Interviewer: The target is a bacterial EthD domain-containing protein.

Target sequence: MYRLTVLYGHPEDPAAFDEYYAETHIPLARKMKGLTGWTIGHCEAAEDGGKPPYYMIVGLYAESREALEAILASPEGRATVDDVPNFATGGAWFFFDDEQPIIPVSLS

Starting binder: GSPPSSSASERDMREQLRYLLENEPELLRRIFREFAGKKWVRLPIRESDGTEGIMFLLKAKARKILRELQ

Backbone model:
């Protein structure tokens, strides 16, 4: 299964980031068709109580590299990526890989 | 929130810009021309260990870091 991982750096205003992401970005991104999975997680504090390396981690999944590339090249995909600057003031890092499950993820 | 200058994402941002400035300066110039009318730049992540990816940064922040590196 092919995966896009997005790491969001610590935004200038975390409350504004969370609100915009939930109320604007997610509804926009849900227009993309063909994703086989989509997860988000806020990073927890470091073991010493300090700030974690990144603010939020996102996983986007598709059946293949070609499928994910087609989704991102679609009007809906381009609109989703173009929206990132509106909330990600701490930067965003996109990494692509072919995920090999060792123990399959179960979320239900 | 907390200042971003103390995070690993801030250090990675600086290291990626340093790599591009030192090793691919013409690519870096072309990217800034491509994004001249935008508030953001989309930069390739290129590392000597073969790591590849895309980094989105506020253009003003990227320019400030690049000035500090030069």

All structures and binding effects discussed here are computed, not measured.

What does S9→L + I54→Y do to the binder?

Designer: The pair is predicted to be damaging. In the starting binder, S9 rests against target Y54 and W93, and I54 makes a backbone hydrogen bond with target F94. The mutant cannot be placed reliably on the target, so contacts cannot show which mutation is responsible. The start remains the working design.

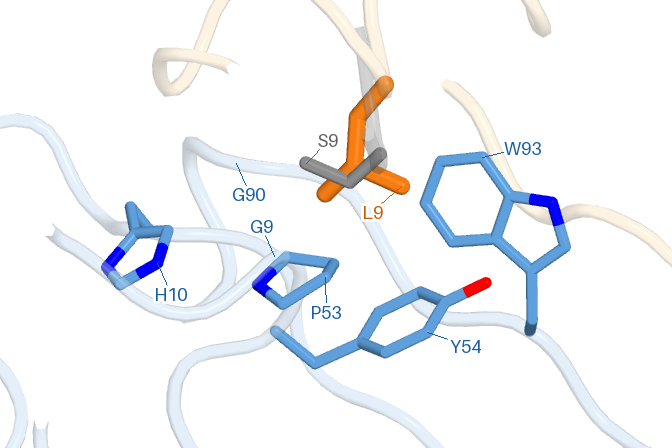
S9→L near target P53, Y54 and W93, with the old side chain gray, the new one orange and target residues blue. The close-ups each come from a single predicted structure, whose polar contacts are dashed; a bond that most other predictions lack is treated as absent in the text.

Interviewer: What about D12→N + F56→I?

Designer: This mutant is predicted to be strongly advantageous and becomes the working design. In the binder's first helix, N12 keeps the hydrogen bond to target W93 without aspartate's charge. On the second strand, I56 keeps the backbone bond to target A92 and the contact with F94, but leaves V81. Binder E47 also gains contact with target F95. Isoleucine suits strands, which may help, but neither mutation can be credited alone.

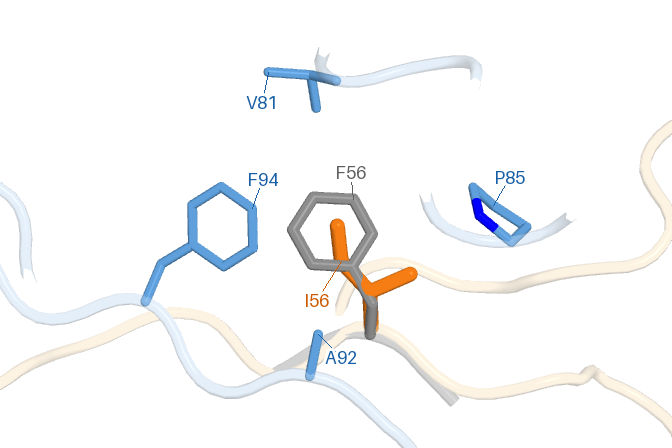
F56→I with target V81, P85, A92 and F94.

Interviewer: How does S9→G fare?

Designer: It is predicted to be tolerated, with essentially no change, and is not carried forward. In the working design, S9 has a backbone hydrogen bond with target P53 and lies against Y54 and W93. Glycine only grazes all three, suggesting that these contacts contribute little.

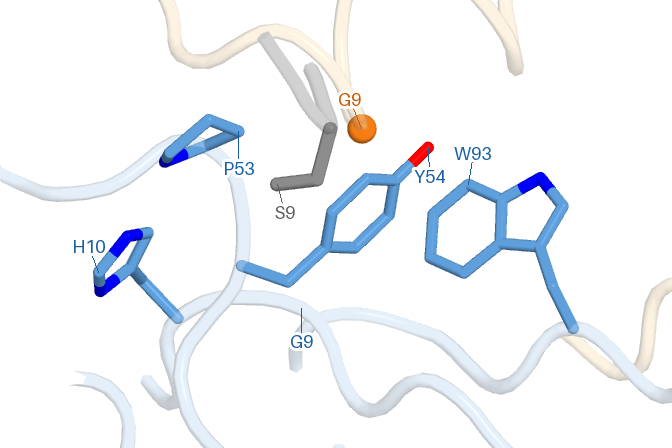
S9→G beside target P53, Y54 and W93.

Interviewer: And A36→D + E47→F?

Designer: That combination is predicted to be severely damaging. Binder position 36, in a loop, has no lasting target contact with either side chain. On the first strand, F47 touches target F95 as glutamate does, but binder T51 loses its own contact with F95.

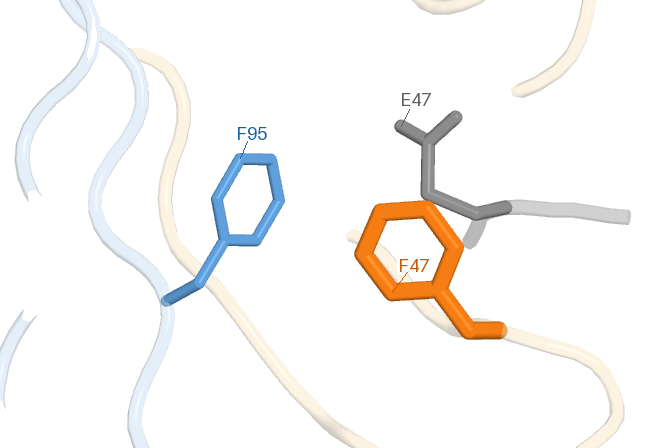
E47→F beside target F95.

Interviewer: What does E47→F do alone?

Designer: It too is predicted to be severely damaging, so the loss does not require A36→D. Again F47 meets target F95 while binder T51 loses it. Two aromatic rings can pack well, but here the added ring may displace a useful neighbour.

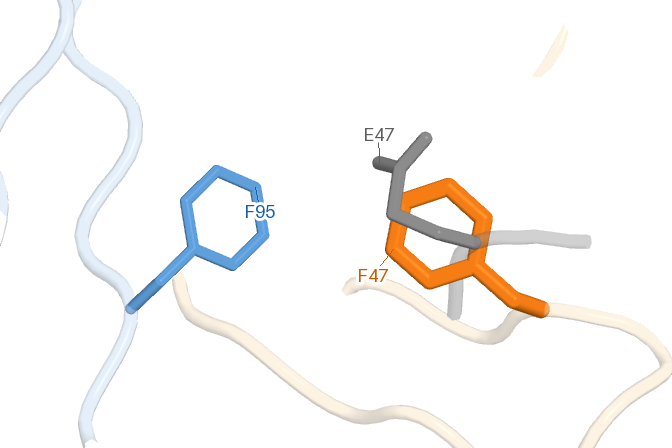
E47→F with target F95.

Interviewer: What happens with L58→Y?

Designer: The mutation is predicted to be damaging. L58, on the binder's second strand, sits against target T89. Tyrosine keeps that contact, reaches target P85 and hydrogen-bonds to its backbone. These added contacts do not explain the setback.

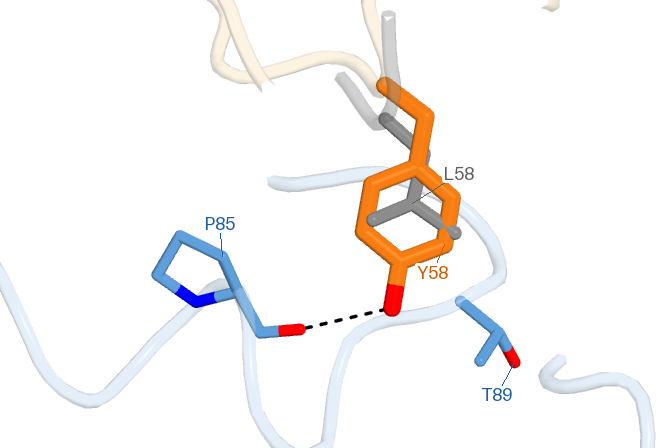
L58→Y between target P85 and T89.

Interviewer: How about N12→D + E47→R?

Designer: Together they are predicted to be damaging. Binder position 12 bonds to target W93 either way, while R47 fails to keep glutamate's contact with target F95. That loss or the restored charge at 12 could matter, but this mutant cannot separate them.

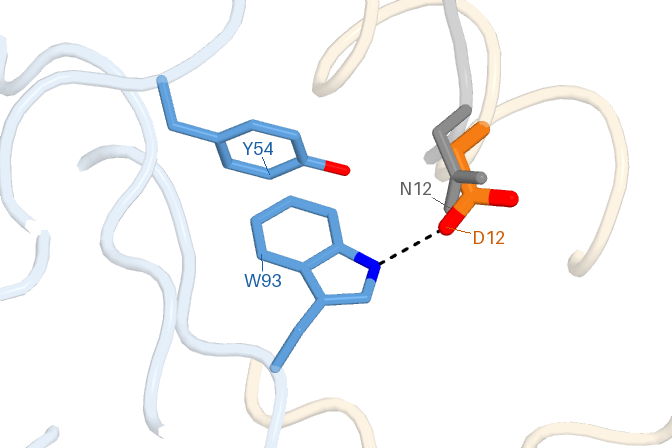
N12→D near target Y54 and W93.

Interviewer: What does W40→A do?

Designer: It is predicted to be strongly advantageous and joins the working design. Alanine, on the first strand, still touches target P85, as tryptophan does. Around it, binder K39 gains a hydrogen bond to target N86, binder I56 reaches target V84, and binder L58 reaches P85. Removing the bulky indole probably lets these neighbours settle against the target's helix.

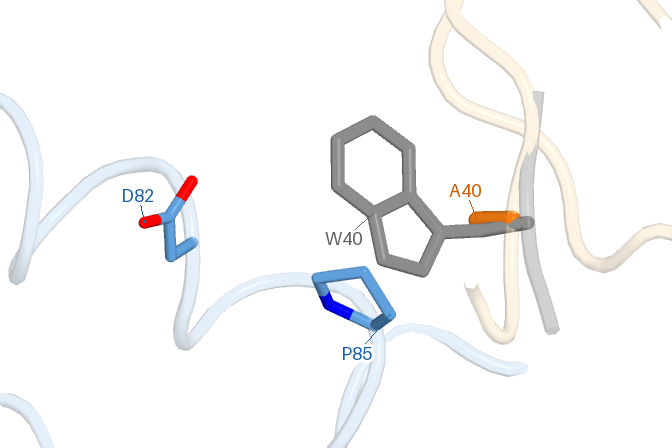
W40→A beside target D82 and P85.

Interviewer: On that background, what about E10→D + E47→F?

Designer: This pair is predicted to be damaging. Neither acid at position 10, in the binder's first helix, engages the target consistently. F47 keeps the contact with target F95, and binder T51 once more loses it.

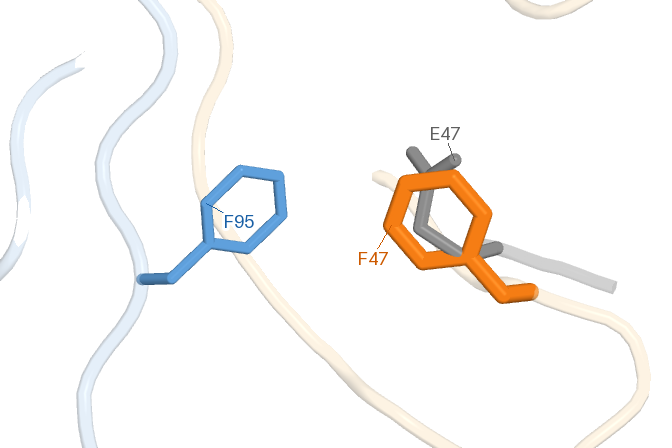
E47→F next to target F95.

Interviewer: And M55→W?

Designer: Tryptophan there is predicted to be severely damaging. Both side chains reach from the second strand to target W93, but the mutant loses binder N12's hydrogen bond to W93 and binder E47's contact with target F95. Flexible methionine may fit around W93 where a rigid indole disturbs its other partners.

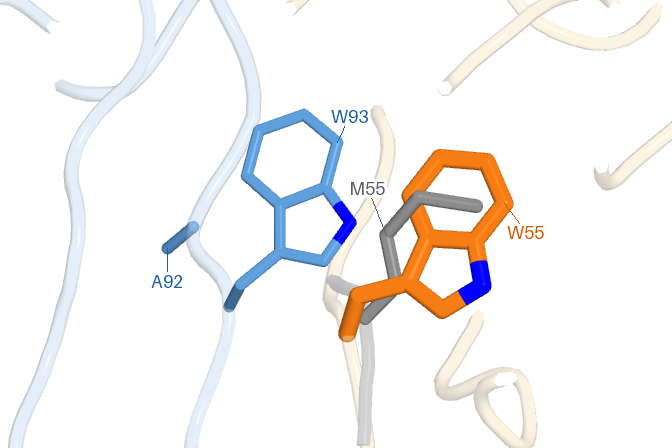
M55→W with target A92 and W93.

Interviewer: How does I54→Y + I56→F come out?

Designer: It is predicted to be severely damaging. Both backbone bonds to the target's strand survive, and binder Y54 adds packing against target F94 and F96. However, F56 trades target V84 for V81, and binder R42 loses the salt bridge it makes with target D82 in the working design. The larger rings may shift the binder's strands, though their separate effects are unclear.

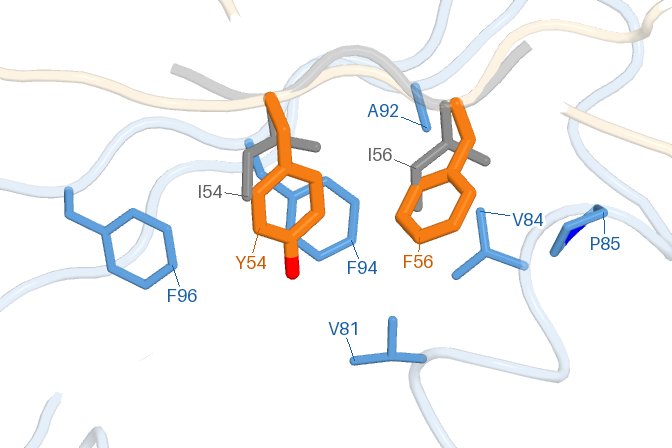
I54→Y + I56→F among target V81, V84, A92, F94 and F96.

Interviewer: What about L57→F?

Designer: This mutation is predicted to be damaging. L57, on the second strand, only brushes target G91. Phenylalanine lies against both G91 and W93, but binder E47 comes away from target F95. The local gain seems to cost a better fit elsewhere.

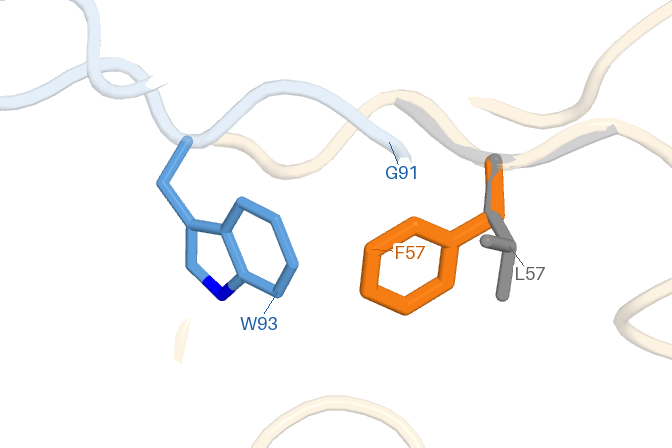
L57→F near target G91 and W93.

Interviewer: How does E47→F alone behave with A40 in place?

Designer: It is still predicted to be damaging, though by less than on the W40 background. F47 touches target F95 and binder T51 loses that contact, as in every F47 mutant so far. That supports the idea that the two compete for space.

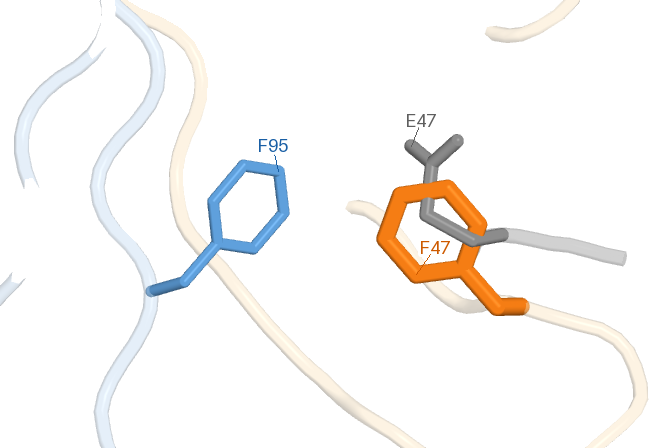
E47→F shown with target F95.

Interviewer: What does L58→W do?

Designer: The mutant is predicted to be damaging. Leucine now packs against target P85 and T89. Tryptophan keeps T89 and swaps the P85 packing for a hydrogen bond to its backbone, while binder K39 loses its bond to target N86. As with tyrosine, the new bond apparently does not pay for the bulk.

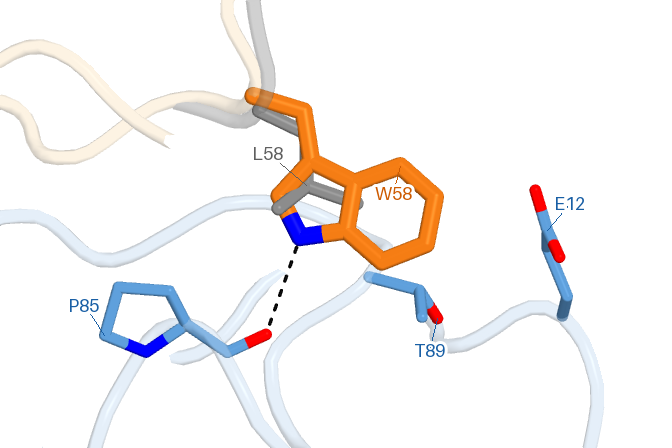
L58→W with target E12, P85 and T89.

Interviewer: And L57→Y?

Designer: Tyrosine is predicted to be damaging here. It turns leucine's light touch on target G91 into packing against G91 and W93. Binder K61 also gains a salt bridge with target E12 and a hydrogen bond to the target's T89 backbone. But binder S9 loses its backbone bond to target P53, and binder E47 and L58 leave target F95 and P85, respectively. Either ring at 57 appears to nudge the binder out of position.

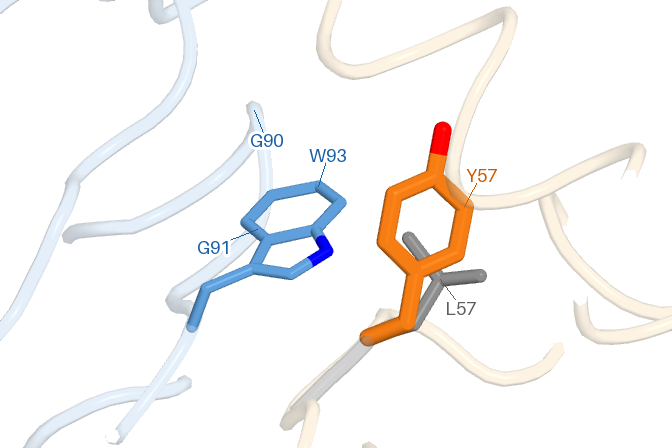
L57→Y near target G90, G91 and W93.

Interviewer: What happens with I54→F?

Designer: It is predicted to be damaging. The backbone bond to target F94 holds, the ring adds contacts with target F94 and F96, and binder I56 reaches target P85. Yet binder E47 again loses target F95, which may signal a poorer overall fit.

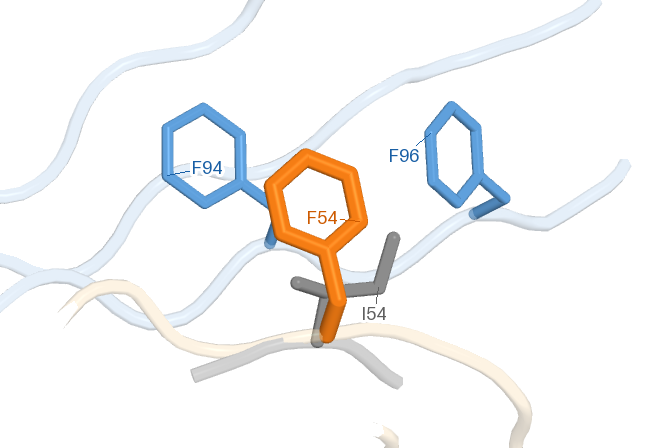
I54→F beside target F94 and F96.

Interviewer: How about A40→R + L58→R?

Designer: The pair is predicted to be severely damaging. R40 still touches target P85 and adds packing and a salt bridge with target D82. R58 keeps leucine's contacts and hydrogen-bonds to the P85 backbone. Binder I56, however, loses target V84, a contact gained with A40. Long side chains may push the target's helix away again, but neither arginine can be blamed alone.

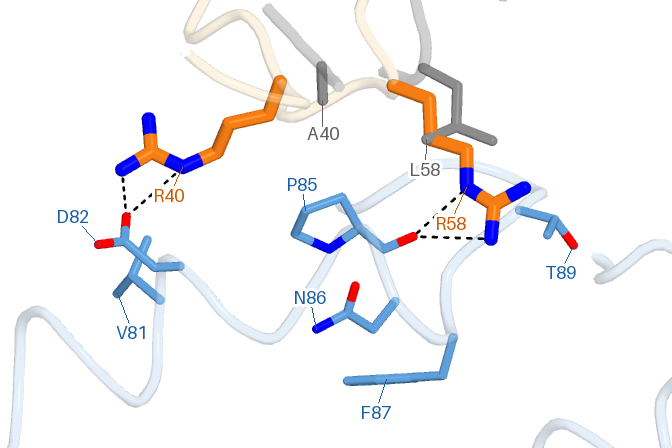
A40→R + L58→R among target D82, P85, N86 and T89.

Interviewer: Which design ranks best overall?

Designer: The one carrying D12→N + W40→A + F56→I, predicted to be far better than the start, with a confidently modelled interface.

Its sequence: GSPPSSSASERNMREQLRYLLENEPELLRRIFREFAGKKAVRLPIRESDGTEGIMILLKAKARKILRELQ

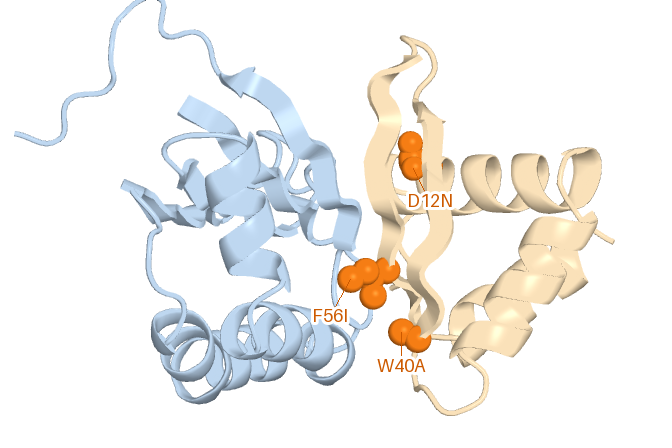
The whole final complex, with the target pale blue, the binder pale orange and side chains that differ from the start as orange spheres.

Interviewer: What does this target want from a binder?

Designer: The predictions favor a strand that pairs with the target's own, through backbone bonds from binder I54 and I56 to target F94 and A92. Target W93 is surrounded by binder S9, N12, M13, I45 and M55, with N12 supplying a hydrogen bond, although S9 can shrink to glycine. Target F95 is shared by binder I45, E47 and T51.

Against the target's helix, they favor a small residue at binder position 40 and moderate aliphatic ones at 56 and 58, with binder K39 and R42 reaching target N86 and D82.

They disfavor aromatic replacements at binder positions 47, 54, 55, 57 and 58, and paired arginines at 40 and 58. Larger side chains here often gain contacts of their own while other binder residues lose theirs, so the predictions favor a close fit shared across the interface.